Mutating a nanobody against a poxvirus Bcl-2 homolog

The starting design is a nanobody that sits against a mostly helical face of the poxvirus apoptosis regulator Bcl-2 homolog, using both its CDR loops and its framework.

Target: MDTKLFRETKDVLLSYIKYKHCSLIDCNKVTELNISNNLLNDQIINKINECKYSKNIYNSIIEIINNFSEWNVCIIILHITDILSLYYLHTKNNINDLITLISAALMEKNYNWMINNNGWDGFINFLK

Starting nanobody: EVQLVESGGGLVQAGGSLRLSCVASGITISSSPMAWYRQPPGNERDWVATIARKFKFYADSVKGRFTVSRDNAKNTLYLQMNSLEPEDTATYYCWDMGSLIWGQGTLVTVSS

Structure prediction before any mutation:
């Protein structure tokens, strides 16, 4: 597998955290990334929040994203990042650890799709 | 209870090799991704490598010199470190992404 996509994913997730939580983290050079809330409902939001108490947070994230496909996996990953990073910032947990964990989950589910569809550049085009 | 115990650190000359081990108990290492991190003296933890069922990823600074692997029968994660440089000096930690448990670390010192 290509390490470049994994590193780019970590960069994208960090930029998204800065965009969403600017008041809690340095946000000097933030790229806006406007994603739809259409995939979120109370049940999904509750499942994401329950990840905080899971005995295996990685598998809990995988269970959520397995219900989605293609670019919708990336949208859900960004919502997971938003919700869980807010918790990590308020509890002073390490954001970079969270980014690595979420990035690994995205690669497990979506690596082949993303590689074949221009990676994060393809996602940006999808959002247009 | 989940425990991760690193070993294999020590003093080595630049250009040398070491193999680090991380023995896991309370989890099966093949069921979730694991990572190696390192903390240089006086600095923050840096990501080194990630291994999962289908992928291995490396930081640019170690790509081509380090290899992450695991032995499922021994429930052990490895980091083979070749062509070591003084900037590789750090305490090395293994991390289980499922349980969020860290090992206690093993010190690697690379002398010039």
């Amino acid at each position: 597998m290509d390490t470049k996509l994994f590193r780019e994913t970590k960069d994208v997730l960090l930029s998204y955290i800065k965009y969403k939580h600017c008041s809690l983290i340095d946000c000097n050079k933030v790229t806006e990334l406007n994603i739809s809330n259409n995939l979120l409902n109370d049940q999904i939001i509750n499942k994401i929040n329950e990840c905080k108490y899971s005995k295996n947070i990685y598998n809990s994230i995988i269970e959520i994203i397995n219900n989605f496909s293609e670019w919708n996996v990336c949208i859900i990953i960004l919502h997971i990042t938003d919700i869980l990073s807010l918790y990590y910032l308020h509890t002073k947990n390490n954001i970079n650890d969270l980014i690595t964990l979420i990035s690994a989950a995205l690669m497990e589910k979506n690596y082949n799709w993303m590689i074949n569809n221009n990676g994060w550049d393809g996602f940006i085009n999808f959002l247009k | 209870e989940v425990q991760l115990v690193e070993s294999g650190g020590g003093l080595v000359q630049a250009g040398g090799s070491l193999r680090l081990s991380c023995v896991a108990s309370g989890i099966t290492i093949s069921s979730s991704p694991m990572a190696w991190y390192r903390q240089p003296p006086g600095n923050e933890r840096d990501w080194v490598a990630t291994i999962a069922r289908k992928f291995k990823f490396y930081a640019d600074s170690v790509k081509g010199r380090f290899t992450v692997s695991r032995d499922n029968a021994k429930n052990t994660l490895y980091l083979q470190m070749n062509s070591l440089e003084p900037e590789d000096t750090a305490t090395y930690y293994c991390w289980d992404m499922g349980s969020l448990i860290w090992g206690q670390g093993t010190l690697v010192t690379v002398s010039s």

Every verdict on binding comes from a prediction, and the structures too are computed rather than measured. Numbering is sequential along each chain, and residues are the nanobody's unless marked as the target's.

In CDR2, F55 and F57 cover a largely hydrophobic patch around target M1, F6 and M107. CDR3 lies along target I57, T100 and L101, and framework R45 and D60 form salt bridges with target D97 and R7.

Predicted binding drops after S32D/F55I/L100T, and no reliable pose emerges. F55 had packed against target M1, A104, M107 and E108, and L100 against target I57. Smaller, beta-branched replacements may cover these surfaces poorly.

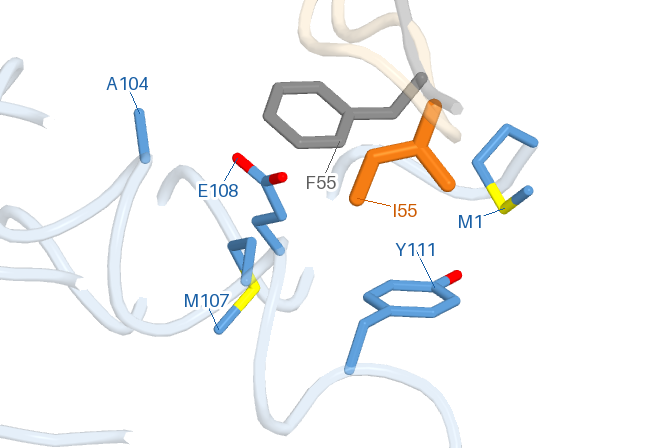
F55I beside target M1, A104, M107 and E108, with the old side chain gray, the new one orange and target residues blue. Here and below, any dashes link polar atoms that lie close in one sampled model; some don't hold up in repeat predictions, and the text doesn't count them.

With S31Q/S32N/S99W, the modelled hold is looser. N32 gains a hydrogen bond to target N56, Q31 has no stable contact, and W99 only grazes target K55, as serine did. These contacts don't explain the loss.

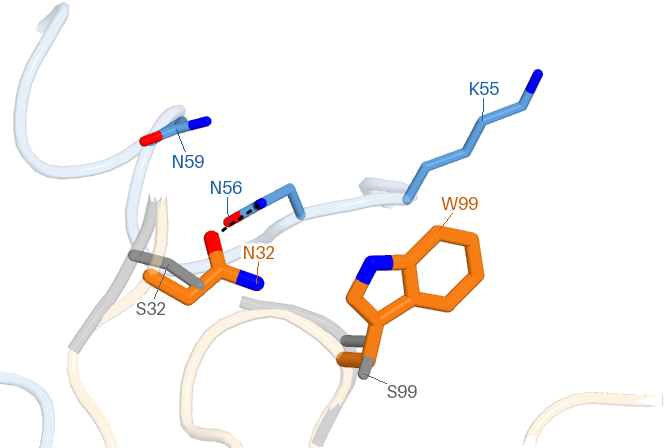
S32N and S99W near target K55, N56 and N59.

T50N/F57L/G98P is predicted to bind far worse than the starting design, with no dependable pose. G98 had made a backbone hydrogen bond with target I57, which proline's rigid ring and missing amide hydrogen could disrupt. F57's ring also disappears from target F6 and M107.

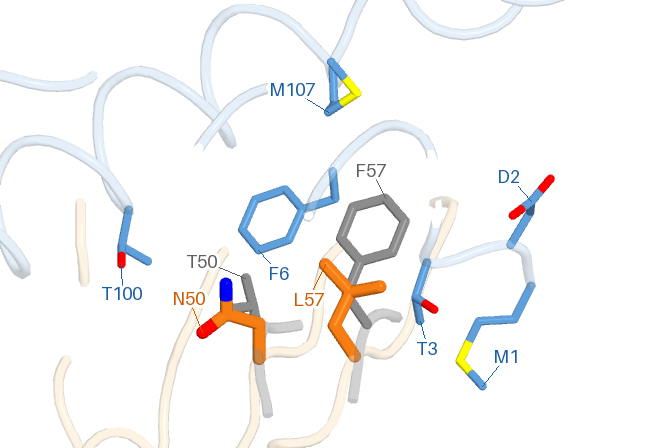
F57L and T50N with target M1, F6, T100 and M107.

Predicted binding improves greatly after I29V/S31T/F55Y/K56T, which becomes the current lead. Y55 still covers target M1 and M107, and now reaches target Y111 and hydrogen-bonds to target N112. A ring with a polar tip suits that boundary, but cannot take sole credit, even though V29 and T31 make no stable contact and T56 only brushes target M1.

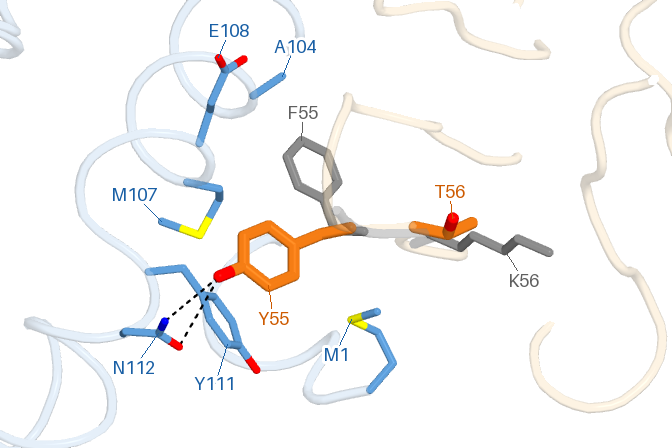
F55Y and K56T near target M1, M107, Y111 and N112.

P33A/S99T tightens the modelled hold and is carried forward. A33 rests on target Y58 as proline did, and T99 still skims target K55. Elsewhere, R53 gains packing on target E108 and the backbone of Y58 bonds to target T3, while W102 leaves target D97. Removing proline may let the loops settle differently.

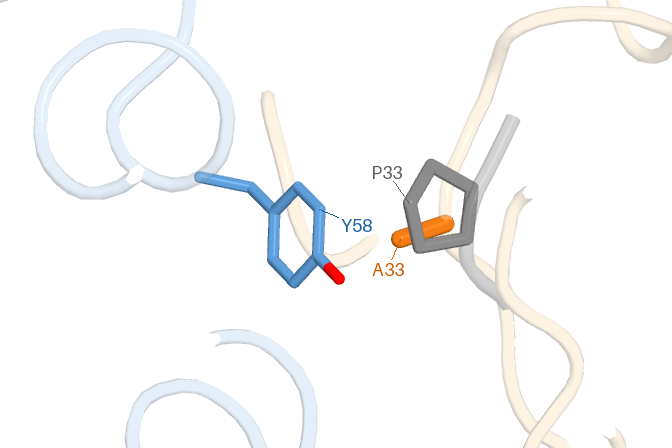
P33A against target Y58.

Y55K/T56L/F57T/G98F looks far weaker than the current lead in prediction, and finds no convincing pose. It removes both rings from the patch around target M1, M107 and Y111, and adds bulk where G98 meets the target's backbone. Either could be costly.

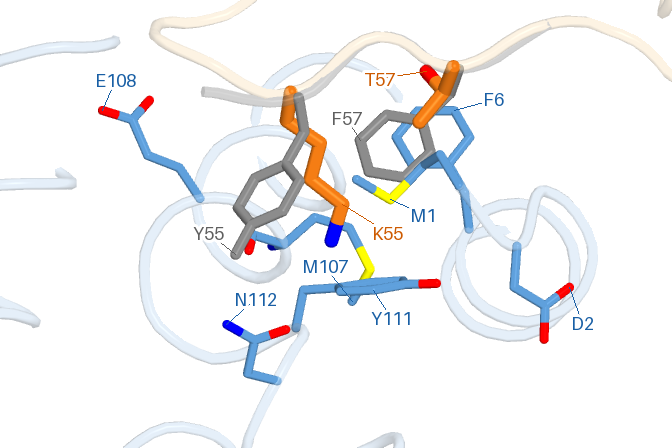
F57T and Y55K laid onto the earlier pose, near target M1, F6, M107 and Y111.

Predicted binding is reduced after A33L/T50S/L100I. L33 reaches beyond target Y58 to L101 and A104, but S50 loses threonine's packing on target F6, and I100 only grazes target I57. The hydrogen bond from Y55 to target N112 and the salt bridge from R53 to target E108 also go. Filling one spot seems to come at the expense of others.

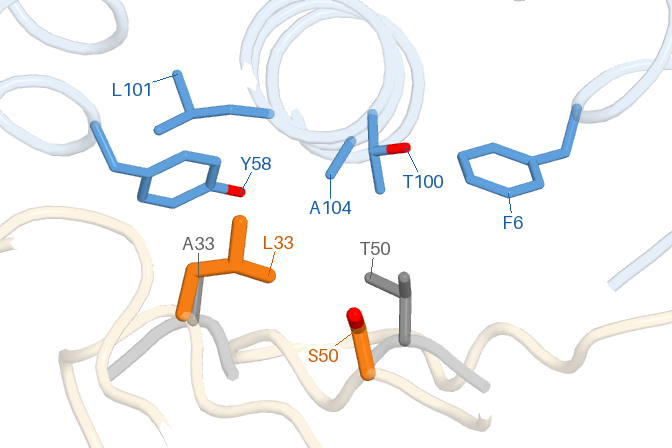
A33L and T50S with target F6, Y58, L101 and A104.

Y55F/F57L leaves the modelled hold about the same, so the current lead stays. F55 gives up the bond to target N112 but packs on target M1, A104, M107 and E108. L57 keeps target M1 and F6 while losing M107 and Y111. Apparently neither the hydroxyl at 55 nor the ring at 57 is essential here.

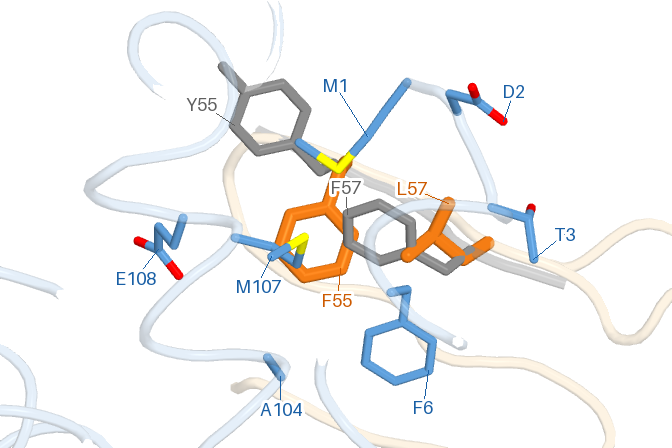
Y55F and F57L near target M1, F6, A104 and M107.

Y55E/F57M is predicted to be a far worse binder than the current lead. M57 retains target M1, F6 and M107, but E55 keeps only target M1, and W95 loses target T100 and L101. Glutamate is the likelier culprit, since it replaces a broad ring with a negative charge near target E108.

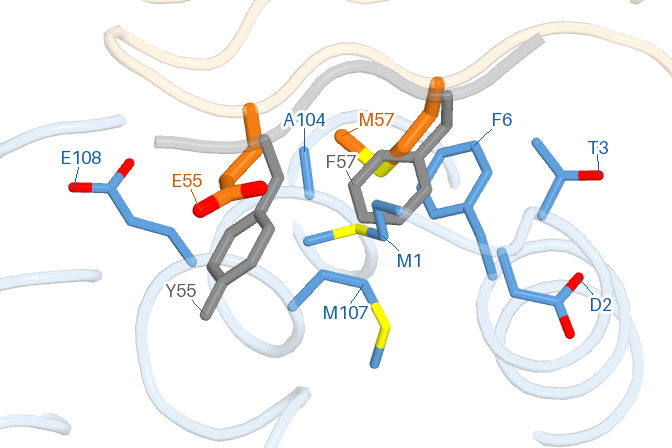
F57M and Y55E near target M1, F6, M107 and E108.

Predicted binding falls sharply after T50R/W95F/G98Y, leaving no trustworthy pose. W95 had spanned target D97, T100 and L101, and phenylalanine offers less surface. Arginine and tyrosine may also crowd the places where T50 met target F6 and G98 met target I57.

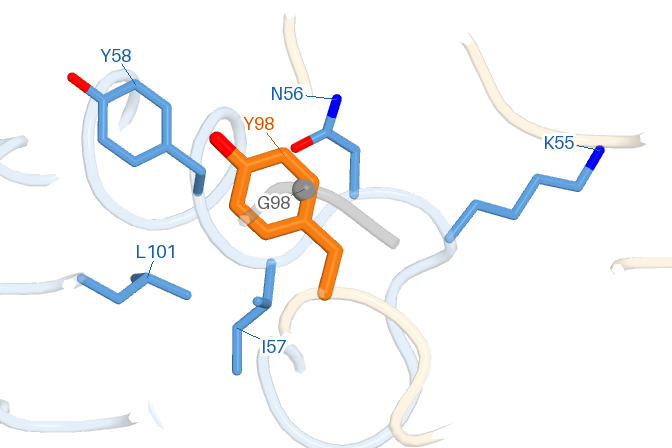
G98Y with target K55, N56, I57, Y58 and L101.

S30G/A52V/Y55F/F57E loosens the modelled hold. The pose shifts, with E57 forming a salt bridge to target K10 and leaving target M1, M107 and Y111. V52 and F55 both reach target F6, which W47 loses, and G30 makes no stable contact. The new charge pair apparently fails to repay the disturbed packing.

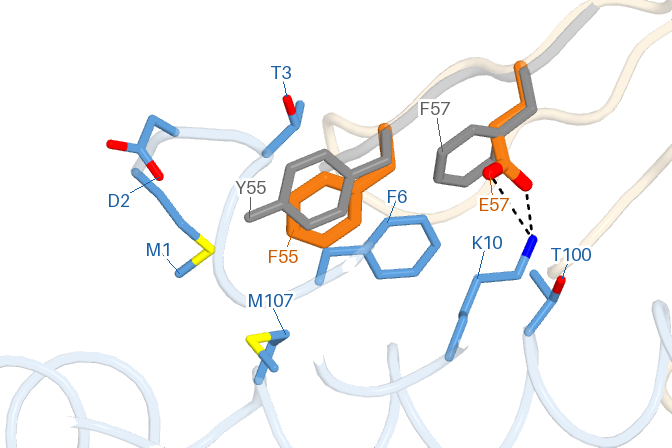
Y55F and F57E near target M1, F6, K10 and M107, with the old binder laid onto the new pose.

In prediction, A52G/Y55F/Y58M/G98V looks far worse than the current lead. V98 packs on target N56 and Y58 but lacks glycine's backbone bond to target I57, and R53 loses its salt bridge to target E108. M58 keeps the backbone bond to target T3, G52 barely reaches the target, and F55 packs as it did in Y55F/F57L, so suspicion falls mainly on the two lost bonds.

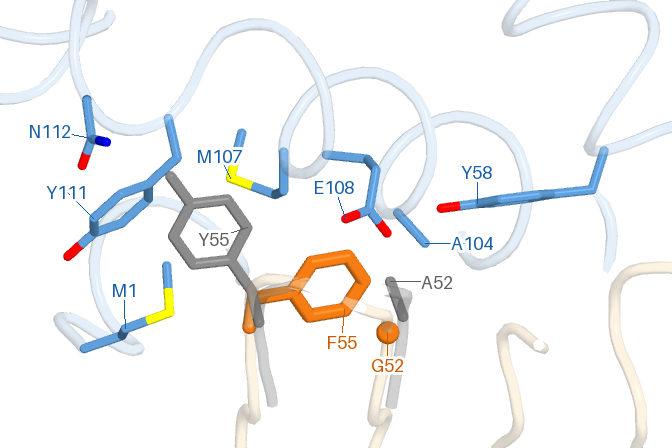
Y55F and A52G near target M1, A104, M107, E108 and N112.

Predicted binding is much reduced after A33R/Y55H/Y58R, and no reliable pose is found. Arginine may be too large where A33 sat against target Y58, while R58 could bring a like charge near target R7. Histidine also offers the hydrophobic patch a smaller, more polar ring.

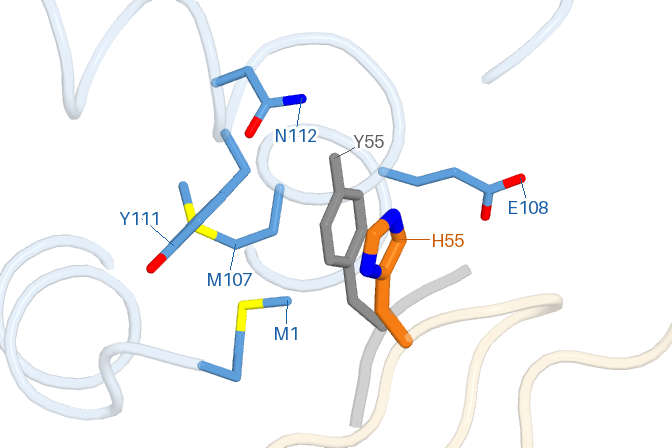
Y55H laid onto the earlier pose, near target M1, M107, Y111 and N112.

With Y55D/F57L/G98A/L100Y, the modelled hold is far looser and the pose uncertain. Leucine at 57 was tolerated alongside F55, which points toward the other changes: an acid near target E108, and extra bulk at both positions that met target I57.

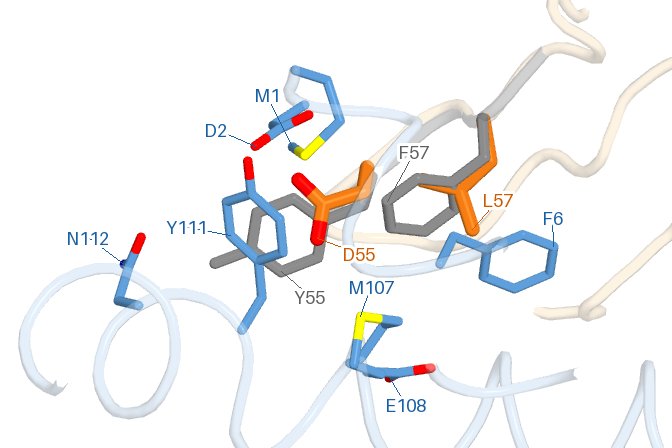
Y55D and F57L laid onto the earlier pose, near target M1, F6, M107 and E108.

S32A/A52V/K54Q is predicted to bind better than the current lead and replaces it. V52 packs on target E108, which alanine only grazed, while Q54 brushes target M1 and A32 has no stable contact. D60, M97 and W102 gain packing on target R7, Y58 and D97 respectively, though Y55 loses target M107 and M97 loses target T100. Valine plausibly fills a small gap, but its effect isn't isolated.

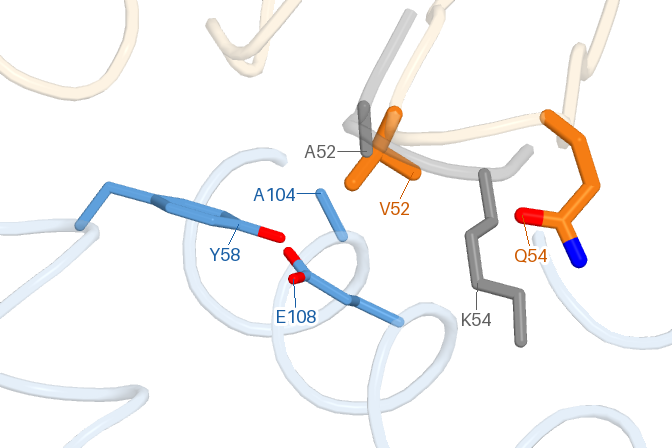
A52V and K54Q with target Y58, A104 and E108.

Predicted binding drops steeply after R53V/Y58N/G98S. V53 still touches target E108 but cannot form arginine's salt bridge. N58 and S98 make only glancing contacts, losing the backbone bonds to target T3 and I57. Three polar anchors vanish together, which probably accounts for the fall.

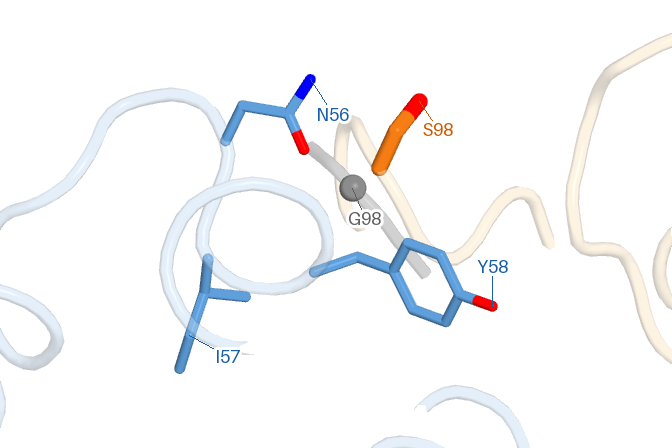
G98S beside target N56, I57 and Y58.

The best design overall carries I29V/S31T/S32A/P33A/A52V/K54Q/F55Y/K56T/S99T. It has a confidently modelled interface and is predicted to bind far better than the start.

Final nanobody: EVQLVESGGGLVQAGGSLRLSCVASGITVSTAAMAWYRQPPGNERDWVATIVRQYTFYADSVKGRFTVSRDNAKNTLYLQMNSLEPEDTATYYCWDMGTLIWGQGTLVTVSS

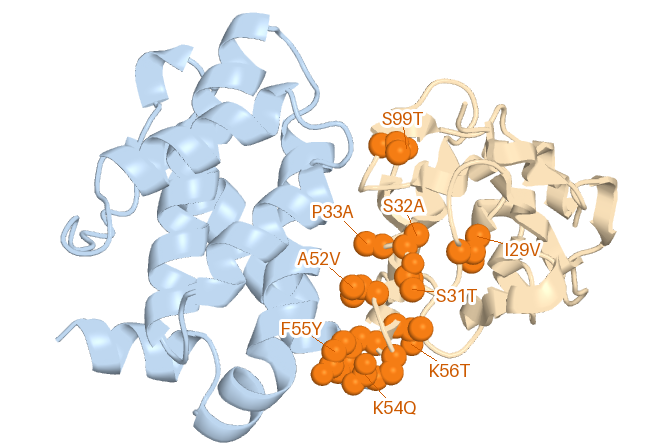
The final complex, with the target pale blue, the nanobody pale orange and side chains that differ from the start as orange spheres.

For this target, the predictions favor hydrophobic cover over its M1, F6, M107 and Y111. That means tyrosine or phenylalanine at nanobody position 55 and phenylalanine at 57, where leucine is tolerated alongside F55. They also favor compact residues nearby (A33, T50 and V52), with W95, M97 and L100 packing along target T100, L101 and I57.

Around that core, the favored design keeps salt bridges from R45, R53 and D60 to target D97, E108 and R7, and backbone bonds from Y58 and G98 to target T3 and I57. The main things to avoid are a charge at 55 or 57 and any replacement of G98. Every mutant lacking that glycine is predicted to bind far worse, although each carries other mutations too.